Researcher: The target is the glycine betaine monooxygenase reductase subunit (bmoB) of Chromohalobacter israelensis: MTQNFFNPVTTQTWTNGRHNVRCVKVIQETWDVRTFCFMADQPVLFFFKPGQFVTLELEIDGEAVMRSYTISSSPSVPYSFSITVKRLPDGRVSNWLHENLQVGSELVVHGPVGDFNVIDYPADKVLMLSGGVGVTPLMSMTRWFFDTNANVDLQFVHSARTPRDIIFHRELEHIFSRIPDFRLHIVCERGDESGEPWAGFRGYLAQAMLELMVPDYLEREIFCCGPTPYMKAVKQVLKSNGFDMSHYHEESFGATPADVRADVEELAEQAEAEMEAVDTADMLQVEFSNSGKSIRIMPEETVHAAAAKLGLHIPKACGMGICGTCKVKKLAGEVTMEHNGGITEEDEADGYILSCCSTPKSHVAIEF

The starting nanobody, numbered sequentially, is: EVQLVESGGRLVRTGGSLRLSCAASGRTFDYYSMGWFRQAPGKEREVVAAISSEGGYTWHADFVKGRFTISRDNAKNTVYLQMNSLKPEDTAVYYCAREDSEYFGEYDYWGQGTQVTVSS

Co-folded model of the target and the binder:
Amino acid sequence: MTQNFFNPVTTQTWTNGRHNVRCVKVIQETWDVRTFCFMADQPVLFFFKPGQFVTLELEIDGEAVMRSYTISSSPSVPYSFSITVKRLPDGRVSNWLHENLQVGSELVVHGPVGDFNVIDYPADKVLMLSGGVGVTPLMSMTRWFFDTNANVDLQFVHSARTPRDIIFHRELEHIFSRIPDFRLHIVCERGDESGEPWAGFRGYLAQAMLELMVPDYLEREIFCCGPTPYMKAVKQVLKSNGFDMSHYHEESFGATPADVRADVEELAEQAEAEMEAVDTADMLQVEFSNSGKSIRIMPEETVHAAAAKLGLHIPKACGMGICGTCKVKKLAGEVTMEHNGGITEEDEADGYILSCCSTPKSHVAIEF
Amino acid sequence: EVQLVESGGRLVRTGGSLRLSCAASGRTFDYYSMGWFRQAPGKEREVVAAISSEGGYTWHADFVKGRFTISRDNAKNTVYLQMNSLKPEDTAVYYCAREDSEYFGEYDYWGQGTQVTVSS
């Protein structure tokens, strides 16, 4: 095997896009959580904003599957990147990864993307709130602050079911013991059934407990990630105490019902029925330059739906503008795009749109 | 493969009460957060309530707050939605869904839905 050495002066940084990577390390974090580390075959610097995610392009049982995972590693060590995956027996993607992803495995990832990050929201005082595997983007942020010697007052409150379920426990204790302005609080719902005592907080994170742990929480920039009921409970506490929610940030891949991400074929069928009843004078043309196809659609229809009507298959995963999978380049025209962090400002400046949540305002030409 | 089956939806009068149940198959129910959603004709599906895996965190949408209560019984693999003071605008198909244990905000299994109709 020929070993390629990094030249940190000339090695290219990855950019948001489609990447071929290889698993180079697997770490067992807890009894049901693993970290998978990836490198490219050619030297690449994996810079990103701590908190961002990638989307895995997988084939499971002959079916294409897209799944987003936060990058749990820090960009301060840019020679690889990692994701951290919790396995449950009936989880489709997480079980597949635990069973099939090993050192030497190759896969395709899309990214990095996401507006949940610490770079865009600088603050002197930060509060991180995590539940369960929601620790992963916050671990990336914590590693970044630690590795870069950030001048930040950091409070970290992590909620876990039991002490043995605390992901990254030893590393968190190490980091937080080394920096005077860093404080770690761990809440366990139950004690460890193995008989070891849990000396920390027990129960569920509530307003009274948060006030005890972090009395100045209303003065902090807050980053939150955990199960939906956890994040909603946190927001409820903040709002009811007059917190300025412009300083609250959460990672959410949306509460999207399956039928809101309507099948490409179903959208095409609905559009055909609607076109029979609609005056074509109100329709806007969408041209797909690489295929040479075009179609006229209503202004409320998406570019993705337009492609589907022409038999063109633009990849789509979330349908909510989060994952970035449906990103295409717009060559001409204007769209209304309602996204949830699946596209960067640099991509928008370069002419990219998320086809699944972009509707035309004019004649539009797409490079597809 | 996990299956979710809703029951209890029916026609009720304004001001009435109804309890929906969602039975889950399998032995992992208590590892997952659950949600109730609803979808009225011509509208997008919306979240009504959510409950954490052991029930310690609950949330209800503002439009149902004080009227609806989510709960669960992990011994019976069942999540409930108690609906009181029903209004005509509560008319919808109600779905239960299981939240992914690591990809929060994504729901990986859905029930078939149960129709609730509230008459004037």

Modeller: All structures and binding effects here are computed, and none has been checked by experiment.

Researcher: What happens when the binder takes I51V, Y57E and W59Q in CDR2, with E102I and Y107M in CDR3?

Modeller: It ranks far worse than the start. In the starting design, Y57 lies against target Y204, L205, P229 and Y230, W59 against target K232, and E102 hydrogen-bonds to target Y69. Losing these contacts may be costly, but the new pose is too uncertain to assign blame.

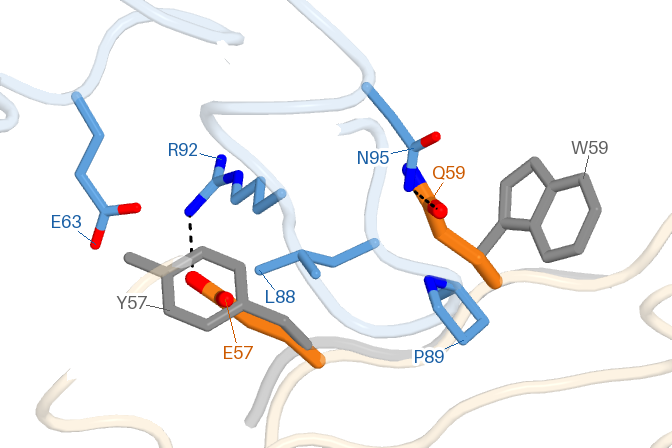
Y57E and W59Q near target L88, P89 and R92, with the old binder overlaid on the new pose (old side chains gray, new orange, target blue). These views use one predicted model apiece and draw its polar contacts as dashes; the discussion ignores those that don't recur across predictions.

Researcher: Back on the starting design, what about A50D, F104W and Y109H?

Modeller: That scores about the same, so the start stays. In CDR2, D50 adds a salt bridge to target K232. In CDR3, W104 keeps phenylalanine's contacts with target V133 and C225 through P227, and also presses against G134 and F253. These additions bring no net gain.

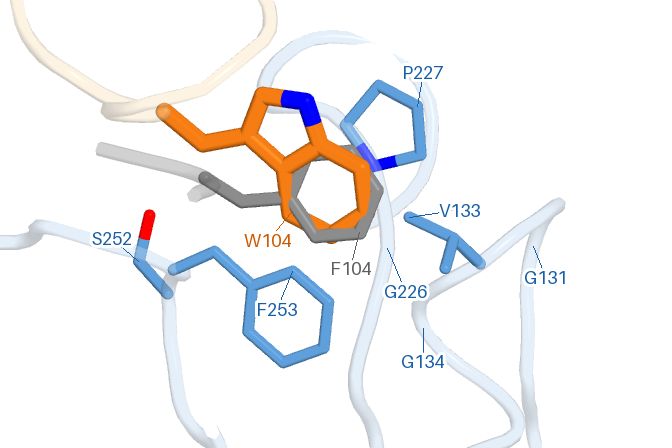
F104W among target V133, G134, P227 and F253.

Researcher: And W59Y, R98N, E102I and G105Q?

Modeller: Predicted affinity decreases sharply. CDR3 loses R98's salt bridge to target D90, and I102 trades the hydrogen bond to target Y69 for nonpolar contact. Q105 puts a side chain against target T228, and the pose shifts. Lost polar pairing and added bulk could both contribute.

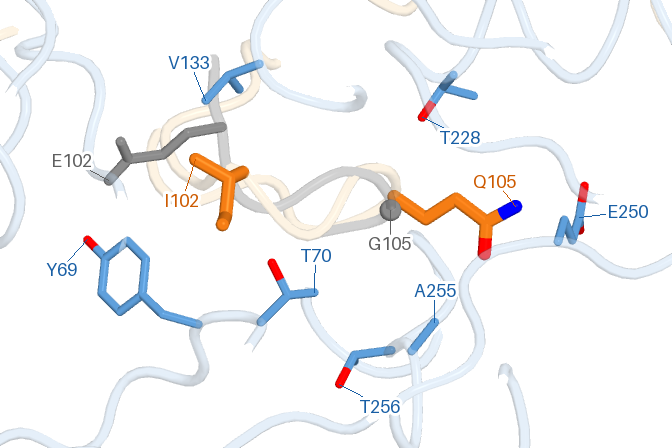
E102I and G105Q with target Y69, V133 and T228.

Researcher: How does R27F in CDR1 fare with E102Y?

Modeller: It scores far below the start, with no reliable pose. R27 has no stable contact to lose, so I suspect the bulky ring replacing E102, the hydrogen-bond partner of target Y69.

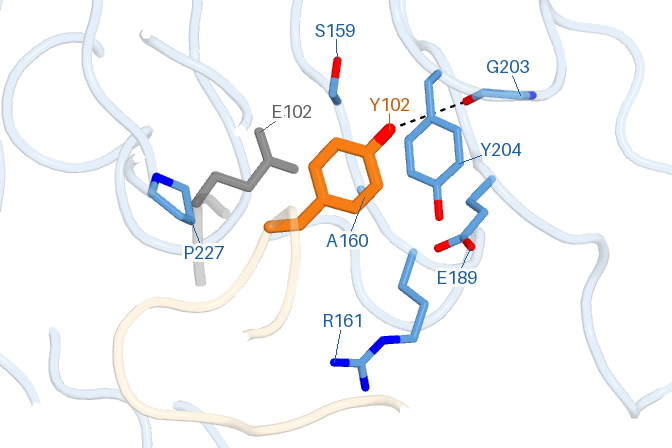
E102Y near target R161, E189 and Y204, with the old binder overlaid on the new pose.

Researcher: What about R27F, G35S, A50D, S53D and Y109H?

Modeller: This ranks better and becomes the best design so far. Both new CDR2 aspartates form salt bridges, D50 with target K232 and D53 with target R161, although D53 also sits near the target's acidic E189. F27 only grazes target D90, while S35 and H109 make no lasting contact. Charge pairing plausibly helps, but A50D also appears in an earlier design that gains nothing.

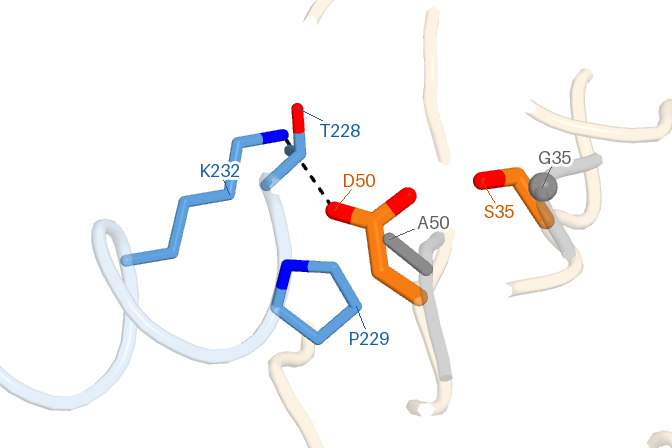
A50D and G35S with target T228, P229 and K232.

Researcher: Building on that, what do D53Y, T58V, Y103H and E106D do?

Modeller: Predicted affinity increases slightly, and all four carry forward. Y53 rests against target R161, giving up the salt bridge but removing a negative charge near target E189. H103 retains tyrosine's contacts with target R67, S68 and F253 and adds a hydrogen bond to R67. Either could help; V58 and D106 have no steady partners.

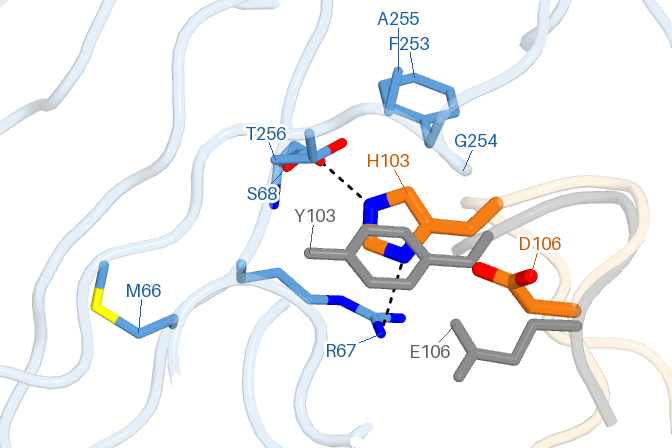
Y103H and E106D with target R67, S68 and F253.

Researcher: Next, T28Y, D50N, I51S, H103Y and F104D?

Modeller: The calculation strongly disfavors them, and cannot place the binder confidently. N50 lacks the charge that pairs D50 with target K232, and D104 replaces the ring that meets target V133 and P227 with a carboxylate. That seems a poor match for a nonpolar patch, though no mutation is isolated.

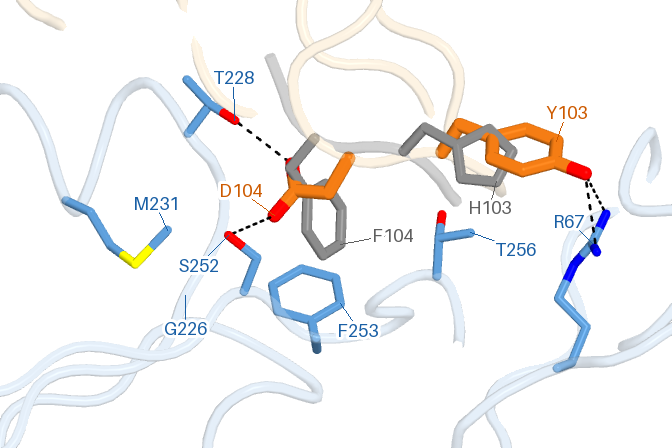
F104D and H103Y near target R67, T228 and F253, with the old binder overlaid on the new pose.

Researcher: What about Y53W with the reversions V58T and D106E?

Modeller: It ranks about level with the best design so far, which stays. W53 keeps contact with target R161, reaches P227 and hydrogen-bonds to E189. However, binder E54 stops packing against target R161 and R190, perhaps offsetting that.

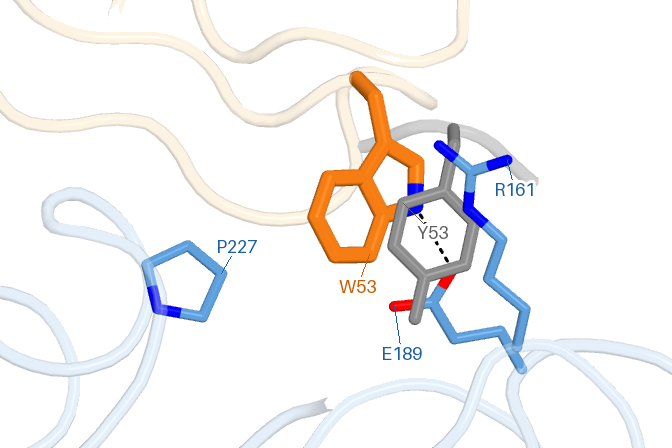
Y53W beside target R161, E189 and P227.

Researcher: How do Y31W and S33V in CDR1 do with E99L, F104W and Y107L in CDR3?

Modeller: They rank far worse and are dropped. Binder W31 and W104 each touch more of the target, and V33 stays against target P229. But L99 cannot make glutamate's hydrogen bonds to the side chain and backbone of target T228, and binder Y53 loses contact with target R161. Extra nonpolar bulk may be a poor exchange for those interactions.

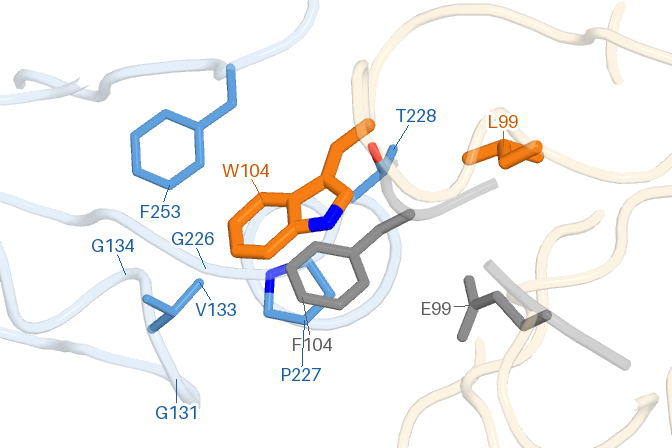
F104W and E99L with target V133, P227, T228 and F253.

Researcher: And Y53W and D106E together with F27L, E54D and G55S?

Modeller: This scores slightly above the best design so far and replaces it. W53 lies against target R161 and R190 and hydrogen-bonds to E189. The shorter D54 loses target R161, keeps the R190 salt bridge and gains a hydrogen bond to Y204. The two neighbors may fit better together; L27, S55 and E106 make little or no contact.

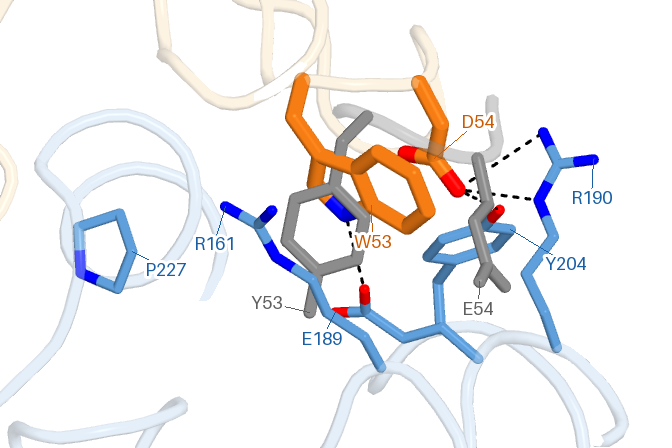
E54D and Y53W with target R161, E189, R190 and Y204.

Researcher: From there, what about L27F, Y31F and G105N?

Modeller: That probably ranks worse, so it is not kept. F27 leans on target D90, while F31 lacks the hydroxyl for tyrosine's hydrogen bond to target K86. N105 adds hydrogen bonds to target T228 and E250, but nearby binder S101 and E102 come off target L88, and F104 off target V133. A side chain replacing glycine may unsettle CDR3.

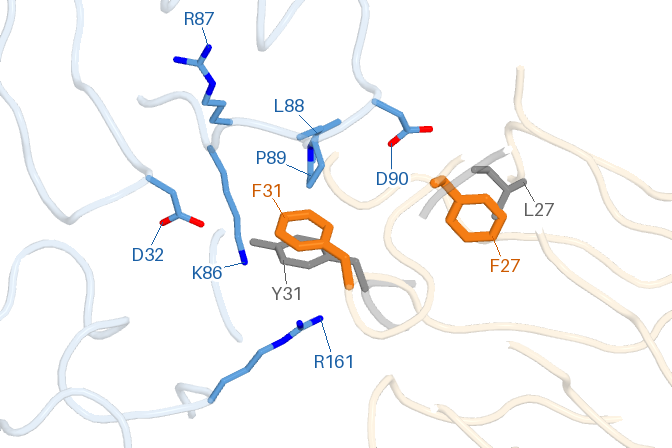
Y31F and L27F with target K86, L88, P89 and D90.

Researcher: What if L27F and Y31F come with G105S instead?

Modeller: Predicted affinity is essentially unchanged, and the best design so far stays. The hydrogen bond from position 31 to target K86 is again missing, but S105 adds one to target T228, and binder F104 stays on target V133. Only position 105 differs from the previous design, suggesting that the smaller serine fits more easily than asparagine.

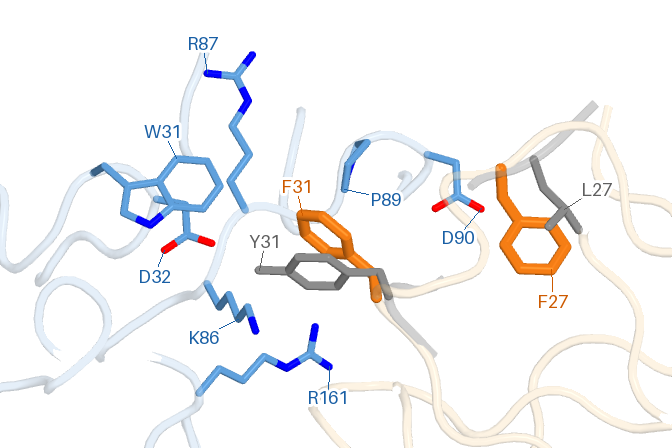
Y31F and L27F near target K86, P89, D90 and R161.

Researcher: And L27R, W53Y and E106D?

Modeller: The calculation has no real preference, so none carries forward. Like tryptophan, Y53 lies against target R161 and R190 and hydrogen-bonds to E189, adding a bond to R190. Either polar aromatic seems to suit this site. R27 finds no stable partner, and D106 only brushes the target.

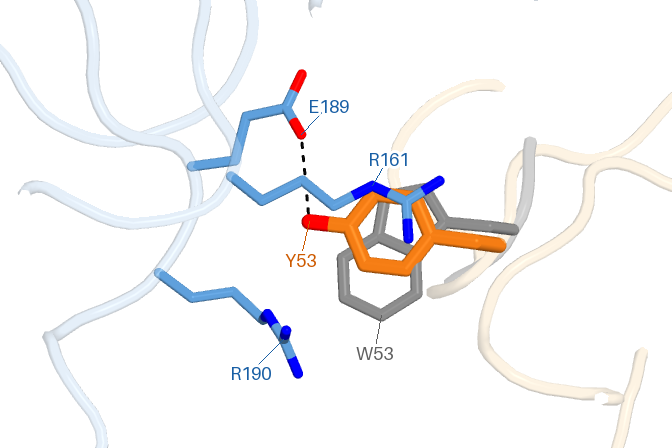
W53Y beside target R161, E189 and R190.

Researcher: What does Y57L do on its own?

Modeller: It scores about the same, and tyrosine stays. L57 keeps contact with target Y204, P229 and Y230, but loses L205, including the backbone hydrogen bond, and A233. Nonpolar packing here apparently matters more than the hydroxyl.

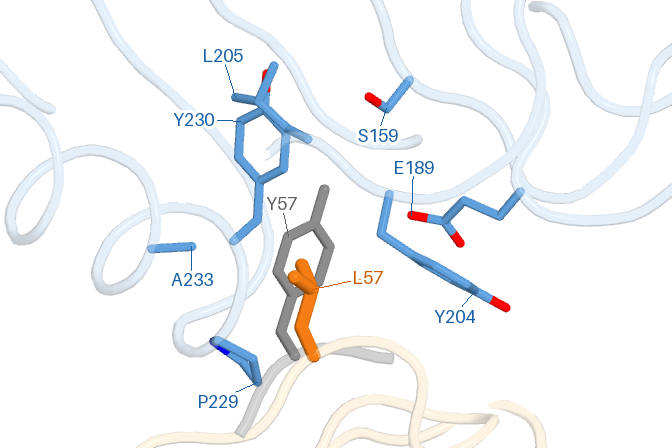
Y57L among target Y204, L205, P229 and Y230.

Researcher: Which design is best overall?

Modeller: The one carrying R27L, G35S, A50D, S53W, E54D, G55S, T58V, Y103H and Y109H. It ranks far better than the start, with a confidently predicted interface: EVQLVESGGRLVRTGGSLRLSCAASGLTFDYYSMSWFRQAPGKEREVVADISWDSGYVWHADFVKGRFTISRDNAKNTVYLQMNSLKPEDTAVYYCAREDSEHFGEYDHWGQGTQVTVSS

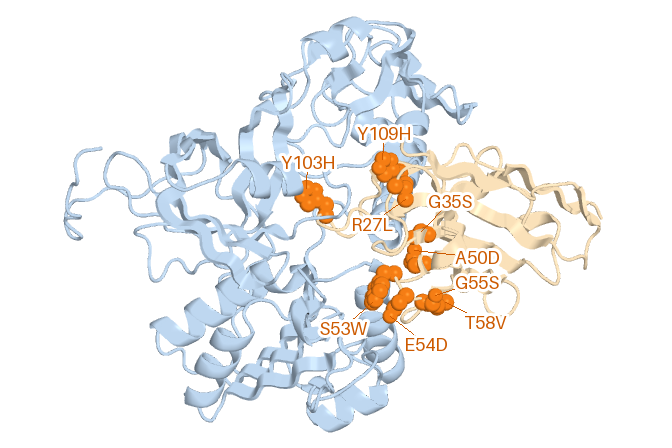
The whole final complex, with the target pale blue, the binder pale orange and side chains that differ from the start as orange spheres.

Researcher: So what does this target want from a binder?

Modeller: The predictions favor nonpolar packing around target P227 and P229, with an aromatic ring at binder position 104 and tyrosine or leucine at 57. Around that, they favor charge pairs: binder D50 with target K232, D54 with target R190, R98 with target D90, and D100 and E102 with target R67. Tryptophan or tyrosine at 53 suits target R161 and E189, histidine fits at 103, and E99 supplies hydrogen bonds to target T228.

They argue for keeping position 105 small, and against acids at 57 or 104, hydrophobic replacements at 99 or 102, and losing R98. Those warnings are inferences, since each comes from designs with several mutations.